Minibinder variants against a Paramecium Sm domain-containing protein

The target is an Sm domain-containing protein from Paramecium.

Target sequence: MNQLPKESIIKLQSHINKEVVIQFQGGRQVKGTLLSFDNQLNLVLDEVRELPSQRILGLVICRGALINSFAIDGMVEIENPYM

Starting binder sequence: PPGLRLVRVDLENGFAEYEVDADLTPDEAVQAILDLLRELPGSGITDVTFVLMGLSPDKADRKEMKDIAFQLMRELAKDPVYDGFIVVLEFPSN

Structure prediction before any mutation:
């Protein structure tokens, strides 16, 4: 029953194939191209790099439960639905 | 699980890396990955990398890797047992 606000869904939809920065629980951050998402904030990201190391990760499937926040043009704050 | 070979583990950072046998079909690869992920809760592993040994980074195999990732995303969403993992798919390196 994890639902994103409508504004967040519109912003994510408008950023398909664009670069996003994801912050996971525990402070880990990655940057990559948003290929897909669902209403539970599960993401598929391409060309992913870990920050700040710039280590190349490749194609990443992220579970929404692990995401603390993400940054795109127009910043979208996501509360962790599994806390 | 059949078709997966553990090649690296770093428990301090919660990381494991497996090679996926080149002989697995995409459906078999997805199922093997899901079976493995069901065994890992409680292990301290949260980041799991799967190197798809039968694929190369050309356009056709990039599409296949993306198709595998989308299928995994759908399957991972079906059961909360999978909620604790970041899953990475990679091409083999030379």
């Amino acid at each position: 029953m994890n639902q994103l606000p409508k504004e967040s869904i519109i912003k994510l939809q408008s950023h398909i194939n664009k670069e996003v920065v994801i912050q996971f629980q525990g402070g880990r951050q990655v940057k990559g191209t948003l290929l897909s998402f669902d209403n539970q904030l599960n993401l598929v990201l391409d060309e992913v790099r870990e920050l700040p190391s710039q280590r190349i990760l490749g194609l990443v499937i992220c579970r929404g439960a692990l995401i603390n926040s993400f940054a795109i043009d127009g910043m979208v704050e996501i509360e962790n639905p599994y806390m | 699980p059949p078709g997966l070979r553990l090649v690296r583990v770093d428990l301090e950072n919660g990381f494991a890396e497996y090679e996926v046998d080149a002989d697995l079909t995409p459906d078999e690869a997805v199922q093997a990955i899901l079976d493995l992920l069901r065994e890992l809760p409680g292990s301290g592993i949260t980041d799991v990398t799967f190197v798809l040994m039968g694929l190369s980074p050309d356009k056709a195999d990039r599409k296949e890797m993306k198709d595998i990732a989308f299928q995994l995303m759908r399957e991972l969403a079906k059961d909360p047992v999978y909620d604790g993992f970041i899953v990475v798919l990679e091409f083999p390196s030379n």

All structures and binding outcomes here are computed predictions, with no measurements behind them.

I'd call Phe15Glu, in the binder's second strand, a winner by a large margin over the starting design for predicted binding. Phe15 has no stable contact with the target, whereas Glu15 forms a salt bridge with target Arg55. Binder Met73 also gains contact with target Phe37. Pairing an acid with the arginine is the likeliest source of the gain. This variant becomes the baseline, the best design so far, on which the next edit is made.

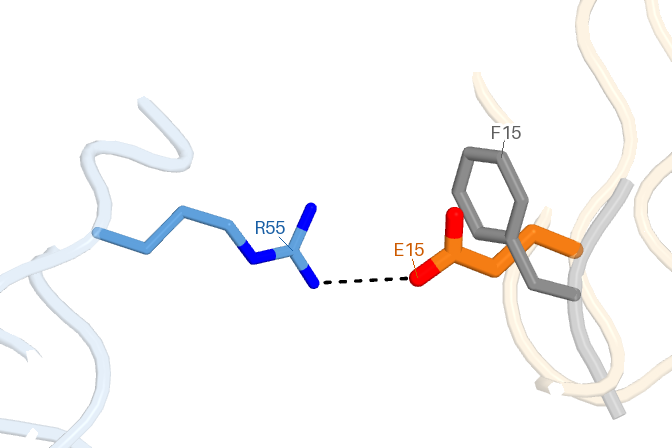
Phe15Glu beside target Arg55, with the old side chain in gray, the new one in orange and the target in blue. Here and below, any dashes link polar atoms that lie close in one sampled model; a bond that most other predictions lack is treated as absent in the text.

Change: Asp83Tyr, in a binder loop. Predicted effect on the binder's hold on the target: looser. Asp83 makes a salt bridge with target Arg63 and rests against target Ala65. The uncharged tyrosine only leans on Arg63, while binder Ile86 picks up target Leu66. The cost may come from the lost charge, the bulky ring or both. Asp83 stays.

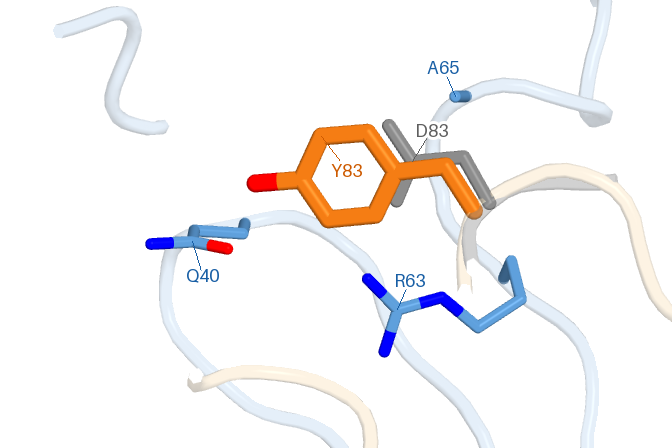
Asp83Tyr with target Gln40, Arg63 and Ala65.

Leu89Asn, in the binder's fourth strand, vs. the baseline: equivalent in predicted binding. Leu89 shares a backbone hydrogen bond with target Leu59 and lies against target Leu59 and Ile61. Asn89 trades these for a hydrogen bond to the backbone of target Leu57. Binder Met73 loses its contact with target Ile61, and binder Val87 its backbone bond to that residue. Meanwhile, binder Arg62 gains a salt bridge to target Asp46, binder Ala77 gains a backbone hydrogen bond to target Gln40, and binder Phe85 replaces Ile86 against target Phe24. Gains and losses plausibly cancel, and the baseline keeps Leu89.

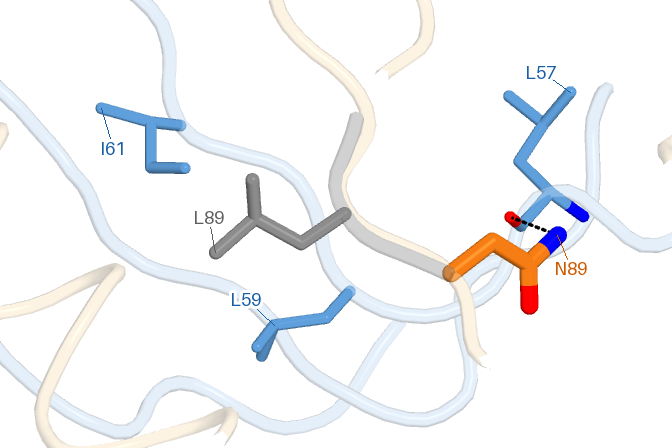
Leu89Asn with target Leu57, Leu59 and Ile61.

I'd call the loop edit Gly84Asn neutral for predicted binding. Glycine and asparagine both only graze target Leu66, so the added amide appears to find no partner. Binder Ile86 gains contact with Leu66 without evident benefit. The edit is not kept.

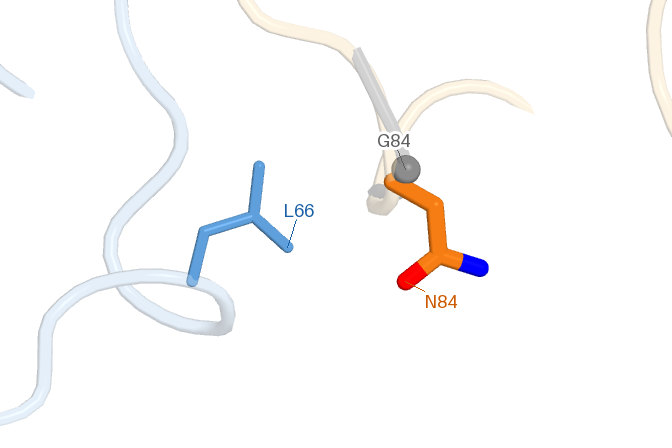
Gly84Asn with target Leu66.

Change: Glu90Gln, in the fourth strand. Effect on the modelled hold: tighter. Glu90 hardly reaches target Leu57, but Gln90 hydrogen-bonds to its backbone, and binder Val88 settles against the same leucine. An amide can donate a hydrogen bond to a backbone carbonyl, which a charged carboxylate cannot, and this may explain the gain. Gln90 joins Glu15 in the baseline.

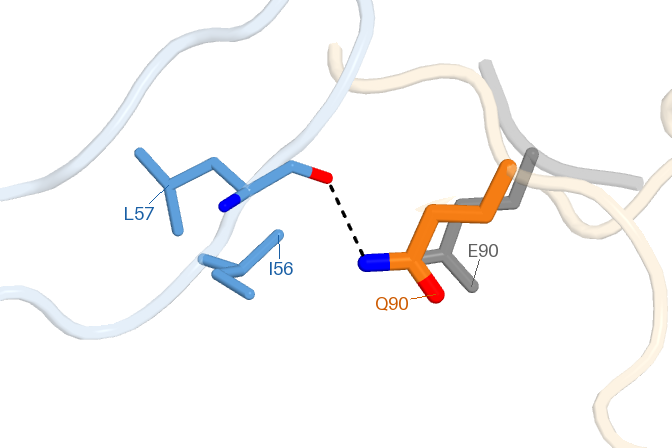
Glu90Gln with target Ile56 and Leu57.

Ala69Met, in the binder's second helix, vs. the baseline: predicted to be far weaker. Ala69 sits against a hydrophobic patch of target Val44, Leu59 and Ile61. Methionine keeps those contacts and adds target Val60, but its neighbours' contacts shift. Binder Lys66 gains target Leu59 and binder Leu72 gains target Ile61, while binder Met73 exchanges target Leu43 and Ile61 for Asp38, and binder Asp83 leaves target Ala65. The longer side chain probably crowds a place where the helix already fits closely. Ala69 stays.

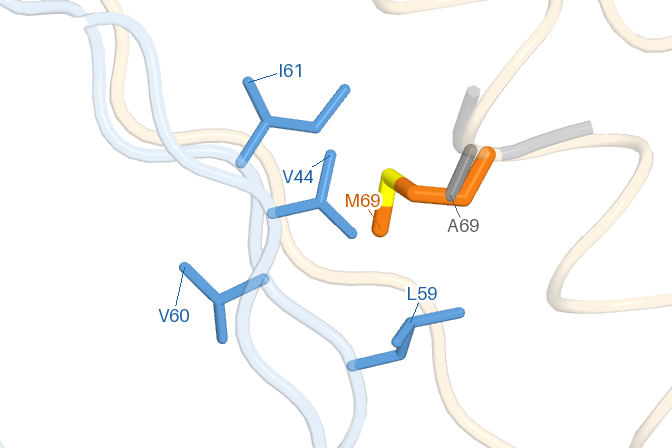
Ala69Met with target Val44, Leu59, Val60 and Ile61.

I'd call Val87Tyr, in the fourth strand, a loser by a large margin for predicted binding. Both residues pair with the backbone of target Ile61 and lie against that residue, and tyrosine also reaches target Arg63. Binder Leu72 gains contact with Ile61, but binder Leu89 loses it, and binder Met73 loses target Phe37. The ring seems too large for a site that suits a compact, strand-favoring valine. The edit is dropped.

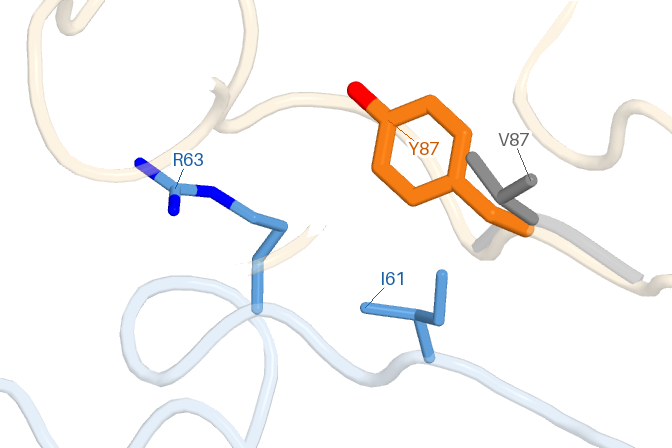
Val87Tyr with target Ile61 and Arg63.

Change: Asp79Glu, in a loop. Effect on the predicted hold: neither tighter nor looser. Either acid makes only marginal contact with target Arg63, and the extra methylene brings no salt bridge. The baseline is unchanged.

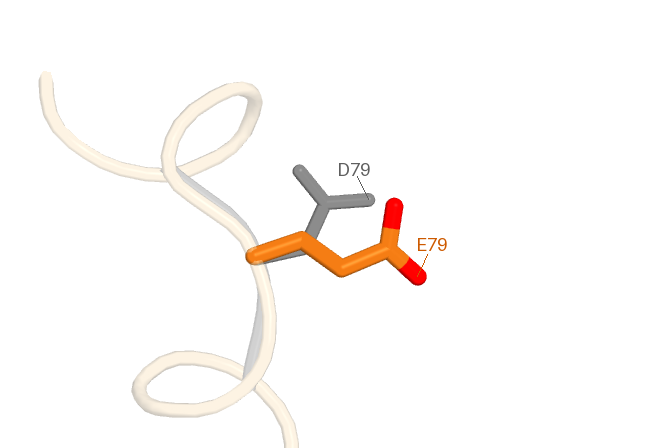
Asp79Glu, with no target residue near enough to be drawn.

Leu76Met, in the second helix, vs. the baseline: computed to be equivalent. Both residues lie against target Arg63 and make a backbone hydrogen bond to it. A flexible hydrophobic side chain of similar size apparently does the same job, and Leu76 stays.

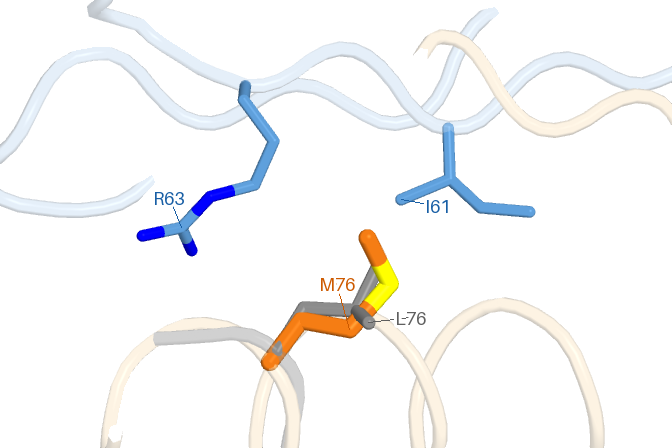
Leu76Met with target Ile61 and Arg63.

I'd call Leu89Thr, in the fourth strand, a loser for predicted binding. Threonine gives up the backbone bond to target Leu59 and the hydrophobic contacts with target Leu59 and Ile61, forming nothing lasting in return. Binder Phe85 gains target Phe24, Arg28 and Leu57, but binder Met73, Asp83 and Ile86 lose target Ile61, Ala65 and Phe24, respectively. Asparagine also gives up leucine's contacts at no net cost, so the difference may lie in the replacement polar bonds that the threonine variant lacks. Leu89 stays.

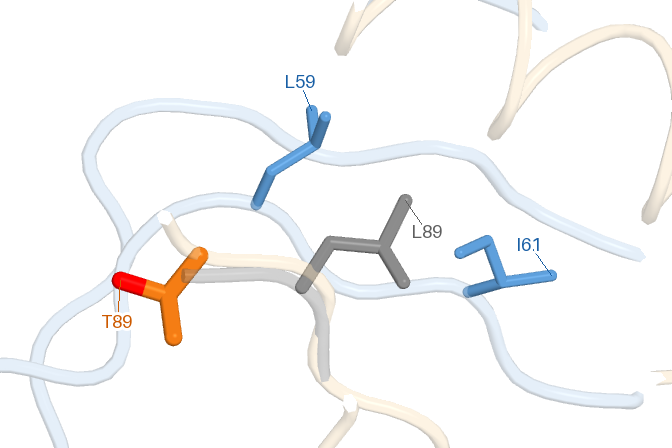
Leu89Thr with target Leu59 and Ile61.

Change: Ala77Pro, in the second helix. Effect on the modelled hold: about the same. Ala77 skims target Asp38, Gln40, Asn42 and Arg63, while proline sits more firmly against Arg63. Binder Met73 exchanges target Leu43 and Ile61 for Asp38, and binder Asp83 leaves target Ala65. The same shifts accompany Ala69Met, so they are unlikely to explain that variant's large drop on their own. Proline is not carried forward.

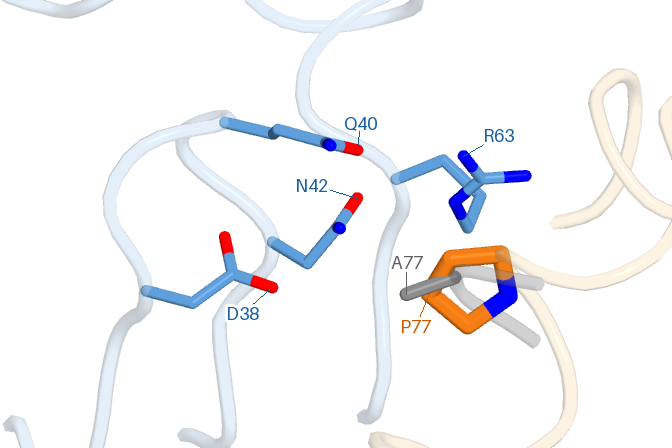
Ala77Pro with target Asp38, Gln40, Asn42 and Arg63.

Ile86Leu, in the fourth strand, vs. the baseline: equivalent in predicted binding. Isoleucine contacts target Phe24 and Leu66, and leucine keeps Phe24 while swapping Leu66 for target Val60. This looks like an even hydrophobic trade between side chains of the same size. Ile86 stays.

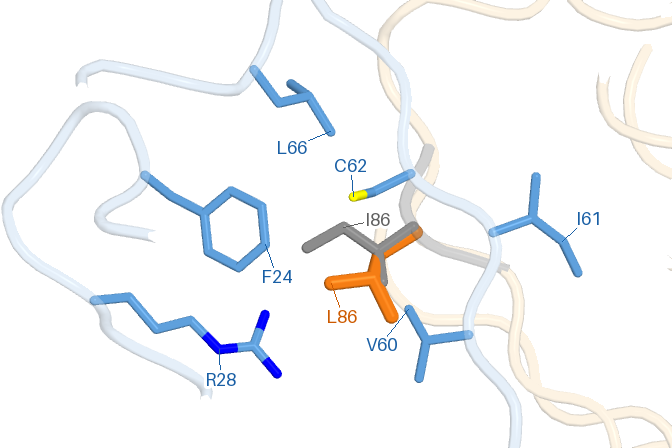
Ile86Leu with target Phe24, Val60, Leu66 and nearby residues.

I'd call the loop edit Tyr82Trp neutral for predicted binding. Each aromatic ring merely brushes target Arg63, and the larger one adds no contact. The baseline keeps Tyr82.

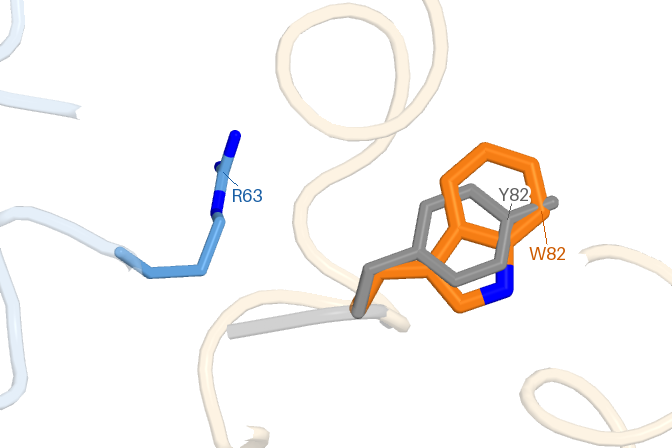
Tyr82Trp with target Arg63.

Change: Arg62Ser, in the second helix. Effect on the computed hold: neither tighter nor looser. Arg62 has no persistent target contact in this baseline, and serine has none either, which is consistent with the long, charged side chain being dispensable here. The edit is not kept.

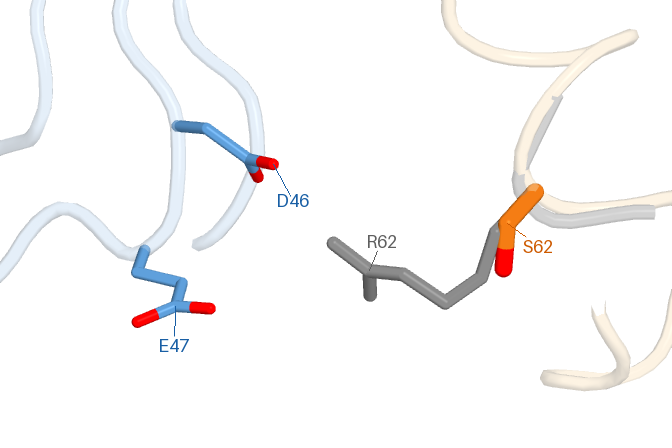
Arg62Ser with target Asp46 and Glu47.

Asp47Leu, in the binder's third strand, vs. the baseline: predicted to be stronger. Asp47 forms a salt bridge with target Arg28, whereas leucine rests against that arginine. Binder Asn13 and Gly14 gain backbone hydrogen bonds to Arg28. Leucine may support the arginine's hydrocarbon stem while freeing its charged tip for these partners. The gain comes despite binder Glu15 now lying near the like charge of target Glu50. Leu47 joins Glu15 and Gln90 in the baseline.

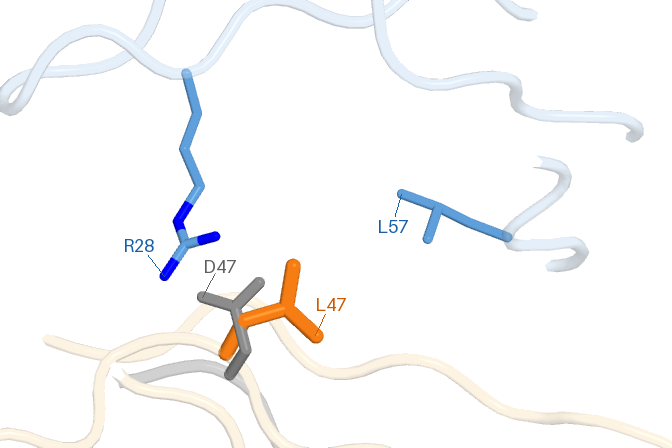
Asp47Leu with target Arg28 and Leu57.

I'd call Met73Val, in the second helix, neutral for predicted binding. Methionine spans target Asn42, Leu43, Val44 and Ile61. Valine keeps all but Leu43, and binder Phe70 loses target Ser36. The shorter hydrophobic side chain seems to cover enough of the patch. Met73 stays.

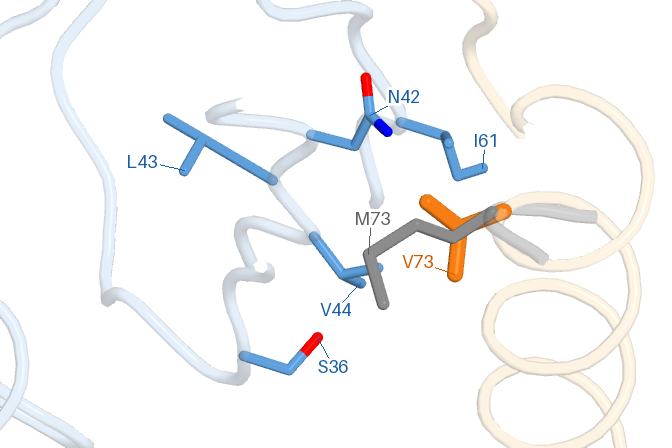
Met73Val with target Ser36, Asn42, Leu43, Val44 and Ile61.

Change: Asp83Pro, in a loop. Effect on the predicted hold: about the same. Proline loses the salt bridge to target Arg63, which it now only grazes, and the contact with target Ala65. Binder Ala77 gains a backbone hydrogen bond to target Gln40, and binder Met73 exchanges target Ile61 for Ser36. The salt bridge thus looks replaceable, and tyrosine's penalty may owe more to bulk or a lack of compensation, although the baselines differ. Asp83 stays.

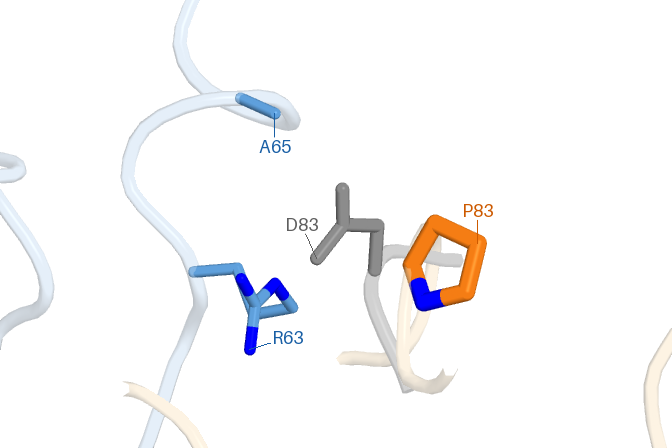
Asp83Pro with target Arg63 and Ala65.

Asn13Asp, in a loop, vs. the baseline: modelled as equivalent. Both residues make a backbone hydrogen bond to target Arg28, a contact that need not depend on the side chain, and the new negative charge forms no salt bridge. The baseline keeps Asn13.

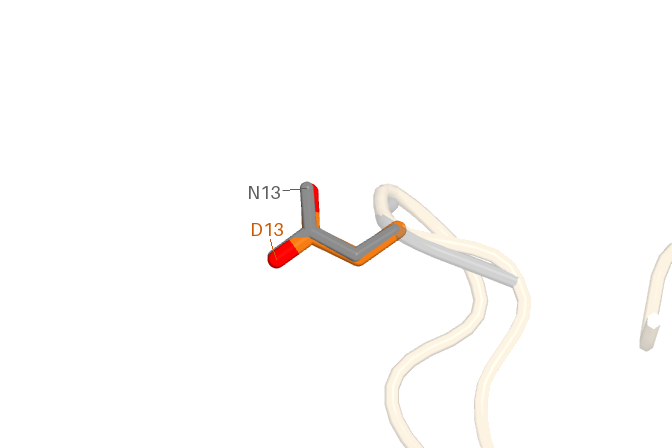
Asn13Asp, with no target residue near enough to be drawn.

I'd call Ile86Trp, in the fourth strand, a loser for predicted binding. Ile86 contacts target Phe24, and tryptophan extends this to target Arg28, Val30 and Val60. Binder Leu76 also gains contact with target Arg63. However, binder Gly14 and Thr46 lose their hydrogen bonds to Arg28. Since leucine is tolerated here, the likely problem is the large indole disturbing the arginine's polar partners. The edit is dropped.

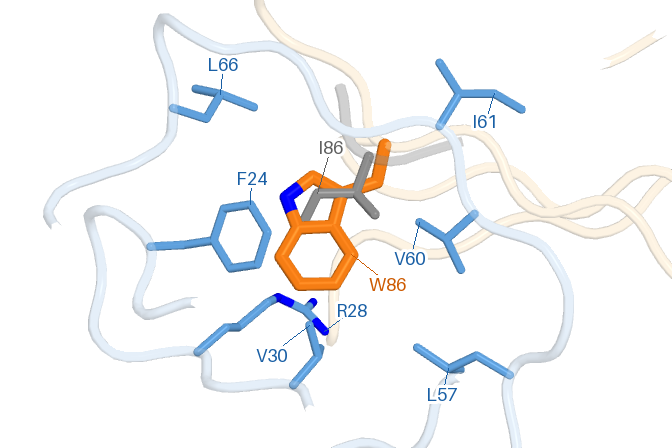
Ile86Trp with target Phe24, Arg28, Val30, Val60 and nearby residues.

The best-ranked design of the series is Phe15Glu/Asp47Leu/Glu90Gln. It is predicted to bind far better than the starting design, and its interface is modelled with confidence.

Final binder sequence: PPGLRLVRVDLENGEAEYEVDADLTPDEAVQAILDLLRELPGSGITLVTFVLMGLSPDKADRKEMKDIAFQLMRELAKDPVYDGFIVVLQFPSN

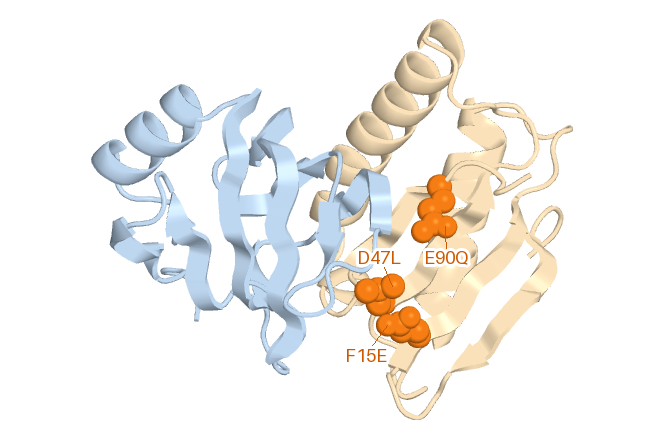
The whole final complex, with the target in pale blue, the binder in pale orange and the side chains that differ from the start as orange spheres.

The predictions favor a binder that covers this target's hydrophobic strand surface with a closely fitted strand and helix. In the binder's fourth strand, Val87 and Leu89 pair with the backbones of target Ile61 and Leu59, while binder Ile86 and Val88 cover target Phe24 and Leu57. Aliphatic side chains suit this strand: isoleucine or leucine at 86, valine at 87 and leucine at 89, where asparagine is tolerated with rearranged contacts. The second helix does best with a small residue at 69 and accepts methionine or valine at 73. Binder Met65, Lys66 and Phe70 also line the interface, with Lys66 bridging to target Asp46, but no variant tests them.

Around that core, the predictions favor an acid at binder position 15 for target Arg55, an amide at 90 for the backbone of target Leu57, and leucine at 47 beside target Arg28, with room for binder residues 13, 14 and 46 to hydrogen-bond to that arginine. The edits tried at binder positions 13, 62, 76, 77, 79, 82 and 84 make little predicted difference. The predictions disfavor threonine at 89, methionine at 69, and large aromatic rings at 83, 86 and 87, even where the bigger side chain touches more of the target.